# An Antibody Meets the Helices of a Sugar-Transport Subunit

The surface this antibody covered was helical, rich in glutamates, and marked by a hydrophobic patch of phenylalanine, isoleucine and leucine. It belonged to our target, the lactose/cellobiose-specific IIA subunit of the phosphotransferase system from Bacilli.

Target: MEERIFEIIIHGGNARGMAYEALEKARAGEYEEVERLLAECKSEMTLAHNTQTKLVQDEIRGDEIKISLLLIHAQDQLMTAMAEQTLILQMIDMQKEINLLKK

Starting antibody Fv: VH: QVQLVQSGAEVKKPGASVKVSCKASGYSSRPFFINWMRQAPGQGLEWMGWILSFFGYTTYADKFQGRVTFTLDTSISTAYMELSRLRSDDTAVYYCARFQYTRGVPGGDDQIWGQGTLVTVSS VL: DVVMTQSPLSLPVTLGQPASISCRSSQSLVNDNGYNYLHWYLQKPGQSPQLLIYLGSNRASGVPDRFSGSGSGTDFTLKISRVEAEDVGVYYCMQASITSLTFGQGTKLEIK

This is the structural model for those sequences.
């Protein structure tokens, strides 16, 4: 249980970090690196989601699921990372247009 | 490339405390673990615990619970390990290592080890 | 608690000959994603441990291809196809879970 909770936190944090790194690369016009980082971000988000899905499936099967502040924290971190990823994708698109307009 | 540079050797008396620093030459926007290990003279490696860069979560090995404290100062990219109530059998080389999480496993191909810090506890 | 057992603990080898080191875990080291959380290290005299093999079988960057790792679950093997003088040191296997890290006892490789 505790290991799966930390996996959610870590994979979600990886995804969030990669999304922000991609935005910085977009500001620098390094678009090949943007695409690489966004692909890794999506992969990490999928891993975090798969881990949470396993916990939900265990609960549906009737396994004991202990609700803890750490589990709630992990869920909060995953949901905020997903929201930030979505917003950052829009910001990258806007940054590409800004870069073109400055020419 | 990121490097971990540890503080210099220390000589302590029994009952004192020691604080070893571990400074990274660069910082990651991604979560990472700073693991602490020690190696007594002529002995194998022993894990002491880790601190996670995200919110400062810590895990201490049972043997060290209550005597060791890990901290991380992200503003200067420096981790610290403090061991209190030192005994002669705490004489060892202390290592820090940065592990990132790869494919569900800590410390895949992204591992960086410090050079080690000799702590000698003698009366 | 995971127990890691290495064999042999002392390994004298003639230059140019193969070497093999075994590592056994008290528990399966396969995670939910199918990856083995087992790493191999070389600690040369006076140095920090250096990563050789990660995830059971992947060679770390800069590690010569004479080093290979195999095995899964509870039984893992590190092989050196042709031992060279620079390979002298202590070899460790380590399980790396989020909750704990556990090293084997070490295998001291020496040239005869």
């Amino acid at each position: 249980m505790e290991e799966r909770i930390f996996e959610i936190i870590i994979h979600g944090g990886n995804a969030r970090g990669m999304a922000y790194e991609a935005l910085e690369k977009a500001r620098a016009g390094e678009y090949e690196e943007v695409e690489r980082l966004l692909a890794e971000c999506k992969s990490e988000m999928t891993l975090a989601h798969n881990t949470q899905t396993k916990l939900v499936q265990d609960e549906i099967r009737g396994d004991e699921i202990k609700i803890s502040l750490l589990l709630i924290h992990a869920q909060d971190q995953l949901m905020t990372a997903m929201a930030e990823q979505t917003l950052i994708l829009q910001m990258i698109d806007m940054q590409k247009e800004i870069n073109l307009l400055k020419k | 490339q990121v490097q971990l540079v540890q503080s210099g050797a220390e000589v302590k008396k029994p009952g004192a405390s020691v604080k070893v620093s571990c400074k990274a030459s660069g910082y990651s926007s991604r979560p990472f673990f700073i693991n602490w290990m020690r190696q007594a003279p002529g002995q194998g490696l022993e894990w002491m615990g880790w601190i996670l860069s995200f919110f400062g979560y810590t895990t201490y090995a049972d043997k060290f619970q209550g005597r060791v404290t890990f901290t991380l100062d992200t503003s200067i990219s420096t981790a610290y390990m403090e061991l209190s109530r030192l005994r002669s059998d705490d004489t060892a080389v202390y290592y820090c290592a940065r592990f990132q999480y790869t494919r569900g496993v800590p410390g895949g191909d992204d591992q960086i080890w410090g050079q080690g810090t000799l702590v000698t506890v003698s009366s | 608690d995971v127990v890691m057992t290495q064999s042999p603990l002392s390994l004298p080898v003639t230059l140019g000959q193969p070497a093999s080191i075994s590592c056994r875990s008290s528990q399966s080291l396969v995670n939910d994603n199918g990856y083995n959380y087992l790493h191999w290290y070389l600690q040369k005299p006076g140095q920090s441990p250096q990563l050789l093999i990660y995830l059971g079988s992947n060679r770390a960057s800069g590690v010569p291809d004479r080093f290979s790792g195999s095995g899964s679950g509870t039984d893992f093997t590190l092989k050196i196809s042709r031992v060279e003088a620079e390979d002298v040191g202590v070899y460790y296997c380590m399980q790396a879970s989020i909750t704990s890290l556990t090293f084997g006892q070490g295998t001291k490789l020496e040239i005869k």

Every structure and binding outcome here came from computation, and none from experiment. A script chose the mutations, applying them to the parent sequence, the best design so far. Numbering ran sequentially along each chain. I will call antibody residues heavy or light; all others are the target's.

## Mutant 1

We began with heavy R30→A + P31→T + W50→Y. The arginine had touched M18 and formed a salt bridge with E21, the proline had met G13, and the tryptophan F6. Predicted binding was far weaker. No reliable placement emerged, and no single mutation could be blamed.

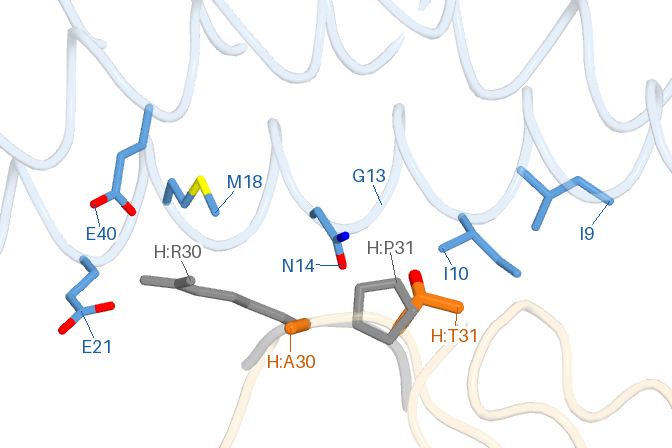
Heavy R30→A + P31→T near G13, M18 and E21, with old side chains gray, new ones orange and target residues blue. These views use one predicted model apiece and draw its polar contacts as dashes; the text counts only contacts that most of the models share.

## Mutant 2

Heavy R30→I + F33→Y + Y101→S replaced that arginine and two rings on I10, the tyrosine also reaching H11. This mutant was predicted to bind far worse. Its position was uncertain, though losing the E21 salt bridge was a plausible cost.

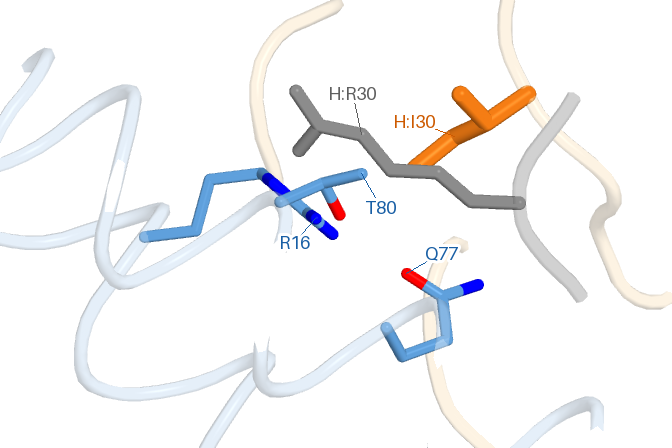
Heavy R30→I with R16, Q77 and T80, the old antibody overlaid on the new pose.

## Mutant 3

Heavy P31→S changed only the proline against G13. Predicted binding weakened, with no dependable structure. Proline restricts the backbone, so it may have held this loop in shape.

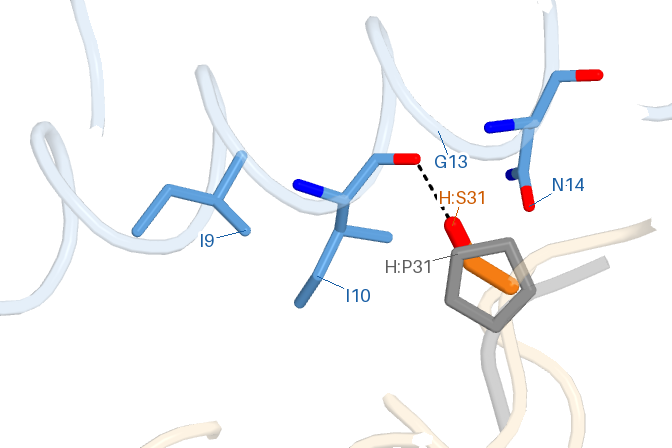
Heavy P31→S beside G13 and N14.

## Mutant 4

Light T99→K replaced a threonine resting on E3. Predicted binding was essentially unchanged, and the parent sequence stayed. The lysine found no lasting partner: a nearby opposite charge did not guarantee a salt bridge.

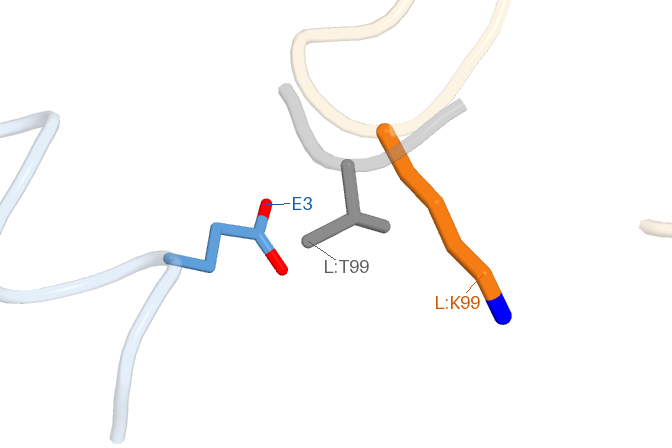
Light T99→K near E3.

## Mutant 5

Next came heavy L52→V + Y57→V + Y101→K. The leucine had touched F6, and heavy Y101 both I10 and H11. Heavy Y57 had covered F6 and L70 and hydrogen-bonded to H73. The mutant was predicted to bind worse. Its geometry was unresolved, but valines probably covered the hydrophobic patch less well.

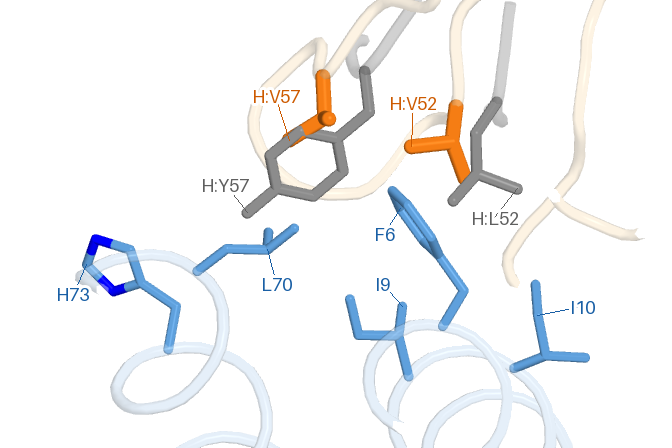
Heavy L52→V + Y57→V near F6, L70 and H73.

## Mutant 6

Heavy L52→Y exchanged the leucine on F6 for a ring. Weaker predicted binding followed. Without a trustworthy placement, crowding was only a guess.

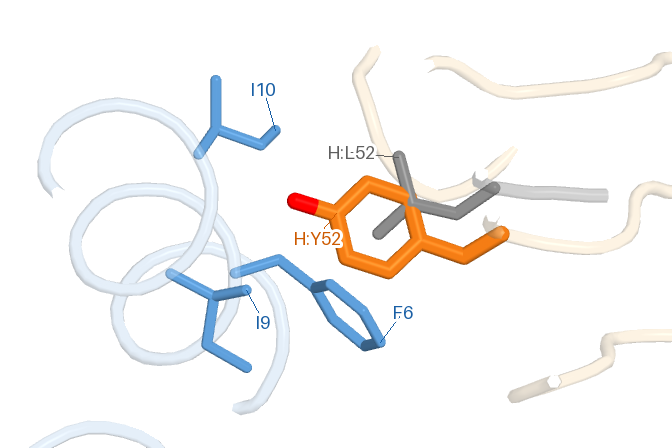
Heavy L52→Y near F6, I9 and I10.

## Mutant 7

Heavy S29→Y replaced a serine hydrogen-bonded to E21. Predicted binding was far stronger, and this became the parent sequence. The tyrosine lay across G17, Y20, E21 and E24, hydrogen-bonding to the last. Glycine leaves a hollow on a helix, and filling it probably outweighed contacts lost elsewhere, including those of heavy F54.

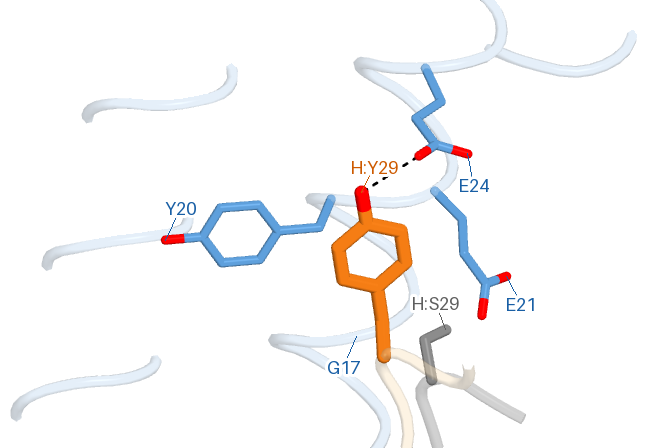
Heavy S29→Y with G17, Y20, E21 and E24.

## Mutant 8

In heavy L52→N + F55→Y + R103→P, the leucine had touched F6 and I10, the phenylalanine Q77, and the arginine had grazed H11, E44 and L47. Predicted binding became far weaker. The antibody shifted: the tyrosine met H73 and the proline E44, but the asparagine held nothing and heavy W50 left F6. Putting a polar residue on the hydrophobic patch may have contributed.

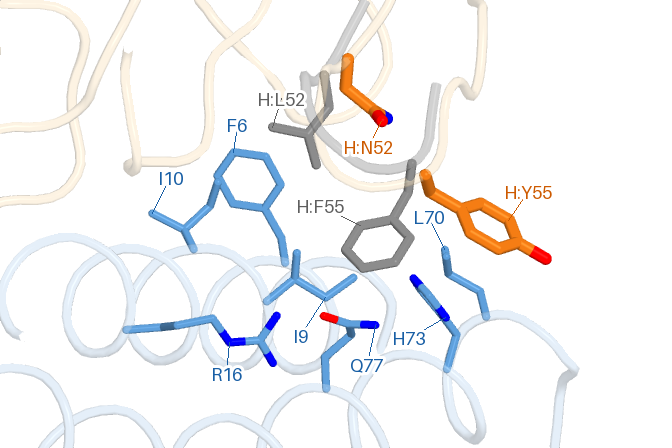
Heavy L52→N + F55→Y near F6, I10, H73 and Q77.

## Mutant 9

Heavy Y29→R + F55→Y + R103→G changed the tyrosine over G17, the phenylalanine on Q77 and the arginine brushing E44. Predicted to bind better, it became the parent sequence. Heavy R29 still covered G17 and formed a salt bridge with E24. Heavy Y55 reached I9 and H73 and hydrogen-bonded to Q77, while the heavy G103 backbone bonded to E44. Any of these could have helped.

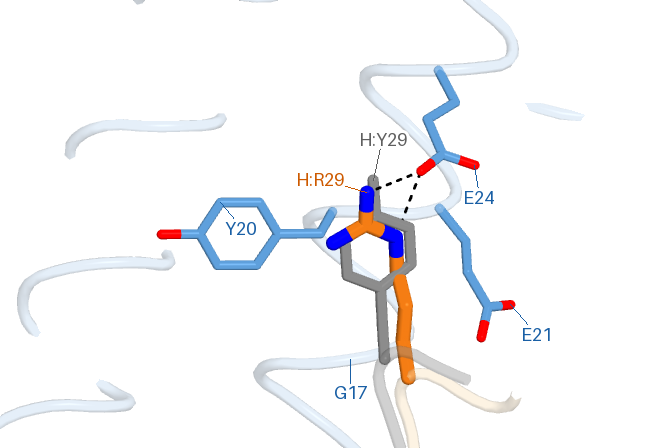
Heavy Y29→R with G17, Y20, E21 and E24.

## Mutant 10

Heavy L52→I + light N31→W + light D32→Y altered, respectively, a contact with F6, a hydrogen bond to E7 and a salt bridge with R4. Predicted binding was weaker. The tryptophan reached E3 and the tyrosine R4 and E7, but the isoleucine disengaged. The rings apparently could not repay the losses, including that salt bridge and backbone hydrogen bonds to E3.

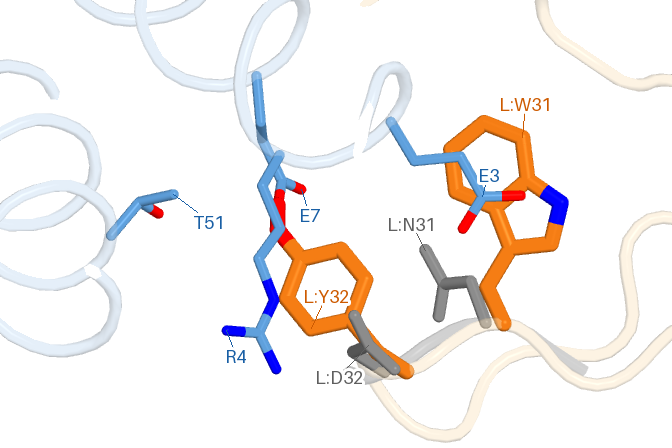
Light N31→W + D32→Y with E3, R4 and E7, the old antibody overlaid on the new pose.

## Mutant 11

Light I98→K replaced an isoleucine nestled against E3, F6 and E7. This single mutation made predicted binding far weaker. The lysine kept only E3, and the loop lost hydrogen bonds there. Despite its acidic neighbours, the position seemed to need a hydrophobic side chain.

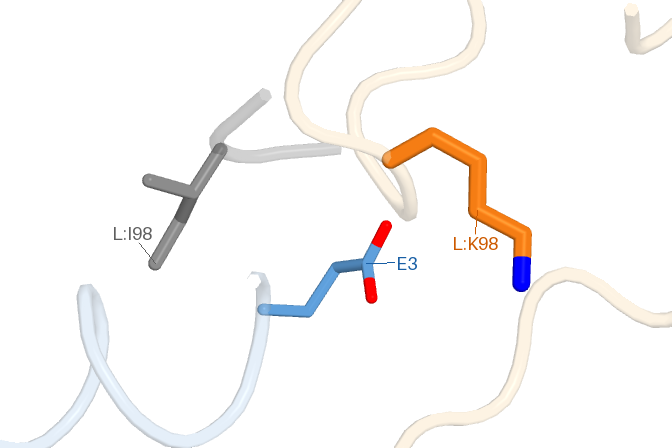
Light I98→K with E3, the old antibody overlaid on the new pose.

## Mutant 12

Heavy R29→L + heavy L52→V + light Y35→K changed the arginine paired with E24, the leucine on F6 and a tyrosine without a regular partner. The result was predicted to bind far worse. No clear arrangement emerged, but leucine could offer E24 neither arginine's charge nor tyrosine's hydrogen bond, which may have mattered.

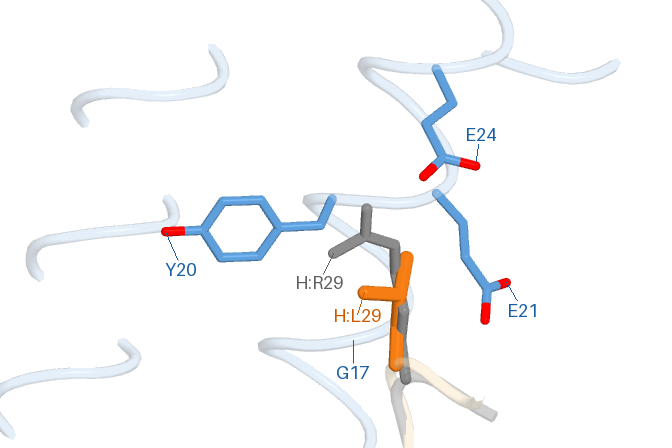
Heavy R29→L near Y20, E21 and E24.

## Mutant 13

With heavy R30→S + heavy Y101→R + light N33→I, the departing residues were the arginine bridging to E21, a tyrosine skimming I10, H11, N14 and E44, and an asparagine on L47. Predicted binding was much weaker, and the placement uncertain. Heavy R30 was again a suspect, though it had not been changed alone.

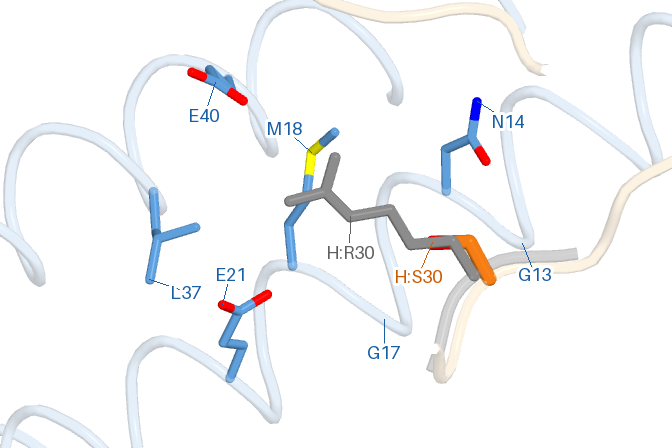
Heavy R30→S near M18, E21 and E40.

## Mutant 14

Heavy Y101→I + light N33→Y + light T99→L changed that same tyrosine and asparagine, plus a threonine touching E2 and hydrogen-bonded to E3. It was predicted to bind worse. The isoleucine's backbone bonded to N14, the new tyrosine kept L47, and the leucine added F6 while giving up the E3 hydrogen bonds. These contacts did not clearly explain the decline.

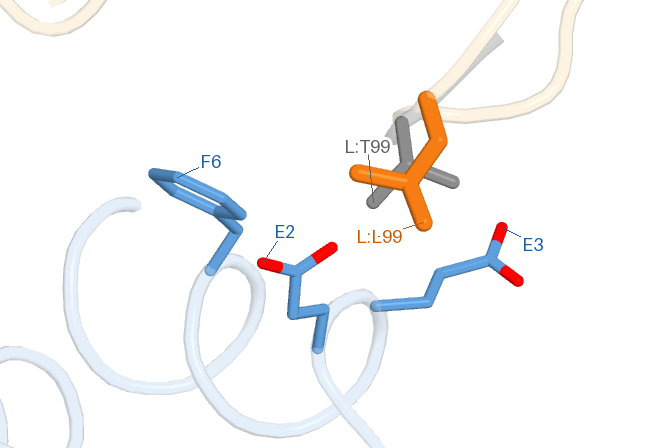
Light T99→L with E2, E3 and F6.

## Mutant 15

Heavy W50→F shrank the ring against F6. Predicted binding weakened. The phenylalanine still touched F6, but heavy Y57 lost its H73 hydrogen bond, and heavy F54 took over packing against I9 and Q77 from heavy Y55. The larger ring may have braced its neighbours.

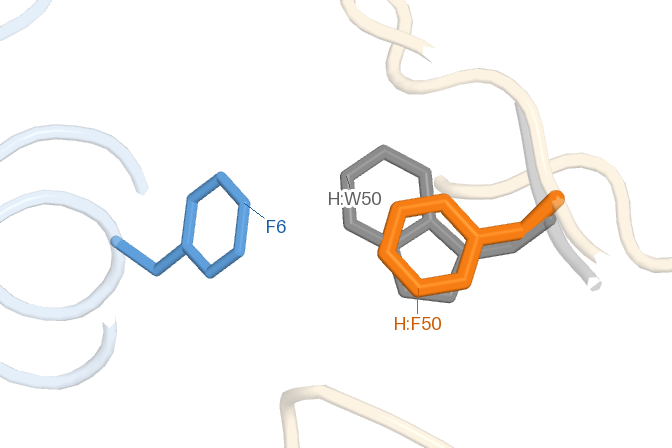
Heavy W50→F beside F6.

## Mutant 16

Heavy V105→A + light N33→Y + light T99→L changed a valine with no persistent contact, the asparagine on L47 and the threonine on E2 and E3. Predicted binding was stronger, and all three entered the parent sequence. Light Y33 touched E7 and L47, light L99 reached F6, and heavy R30 gained a salt bridge with E40; the alanine had no steady partner. Mutant 14 shared both light mutations, so keeping heavy Y101, shrinking heavy V105, or both, apparently made the difference.

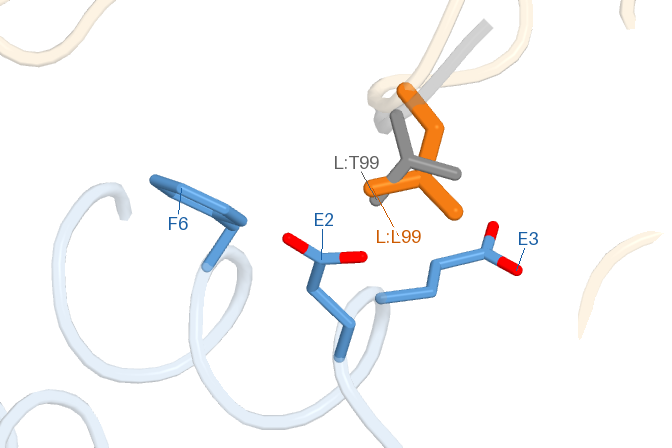
Light T99→L against E2, E3 and F6.

## Mutant 17

Heavy Y57→T + T102→H + G103→T replaced the tyrosine spanning F6, L70 and H73, a threonine grazing N14, M18 and E44, and the glycine bonded to E44. The mutant was predicted to bind far worse. Heavy T57 kept only F6, the histidine found no partner, and heavy T103 traded E44 for L47. Losing the ring's reach and both hydrogen bonds was a likely cause.

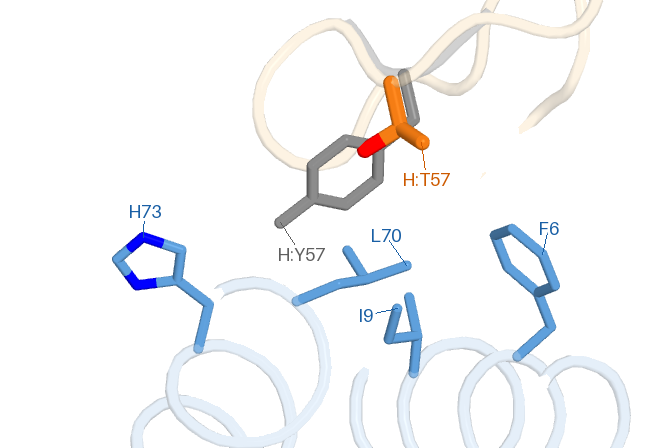
Heavy Y57→T near F6, L70 and H73.

## What this target wanted

The best design was mutant 16, predicted to bind far better than the start, with a confidently modelled interface. It carried heavy S29→R + F55→Y + R103→G + V105→A and light N33→Y + T99→L.

Final antibody: VH: QVQLVQSGAEVKKPGASVKVSCKASGYSRRPFFINWMRQAPGQGLEWMGWILSFYGYTTYADKFQGRVTFTLDTSISTAYMELSRLRSDDTAVYYCARFQYTGGAPGGDDQIWGQGTLVTVSS VL: DVVMTQSPLSLPVTLGQPASISCRSSQSLVNDYGYNYLHWYLQKPGQSPQLLIYLGSNRASGVPDRFSGSGSGTDFTLKISRVEAEDVGVYYCMQASILSLTFGQGTKLEIK

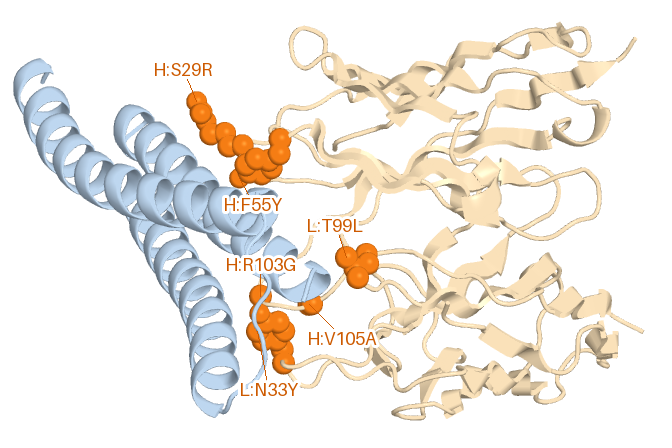
The final complex, with the target pale blue, the antibody pale orange and side chains differing from the start as orange spheres.

The predictions favored a hydrophobic centre around F6 and I10: rings at heavy F33, W50 and Y57, and aliphatic side chains at heavy L52, light I98 and light L99. Heavy Y57 also supplied a hydrogen bond to H73.

At the acidic edge, they favored a long side chain at heavy position 29 that covered G17 and bonded to E24, with heavy R30 pairing with E21 and E40. Heavy Y55, heavy G103, heavy A105, light Y33 and light L99 earned support only in combination.

They argued against shrinking heavy W50, putting serine in place of heavy P31, or charging light I98. Every mutant replacing heavy R30, L52, Y57 or Y101 was also predicted to bind worse, although nearly all carried other mutations. Overall, the predictions favored keeping the centre snug and hydrophobic, and adding charge only where it could reach a partner.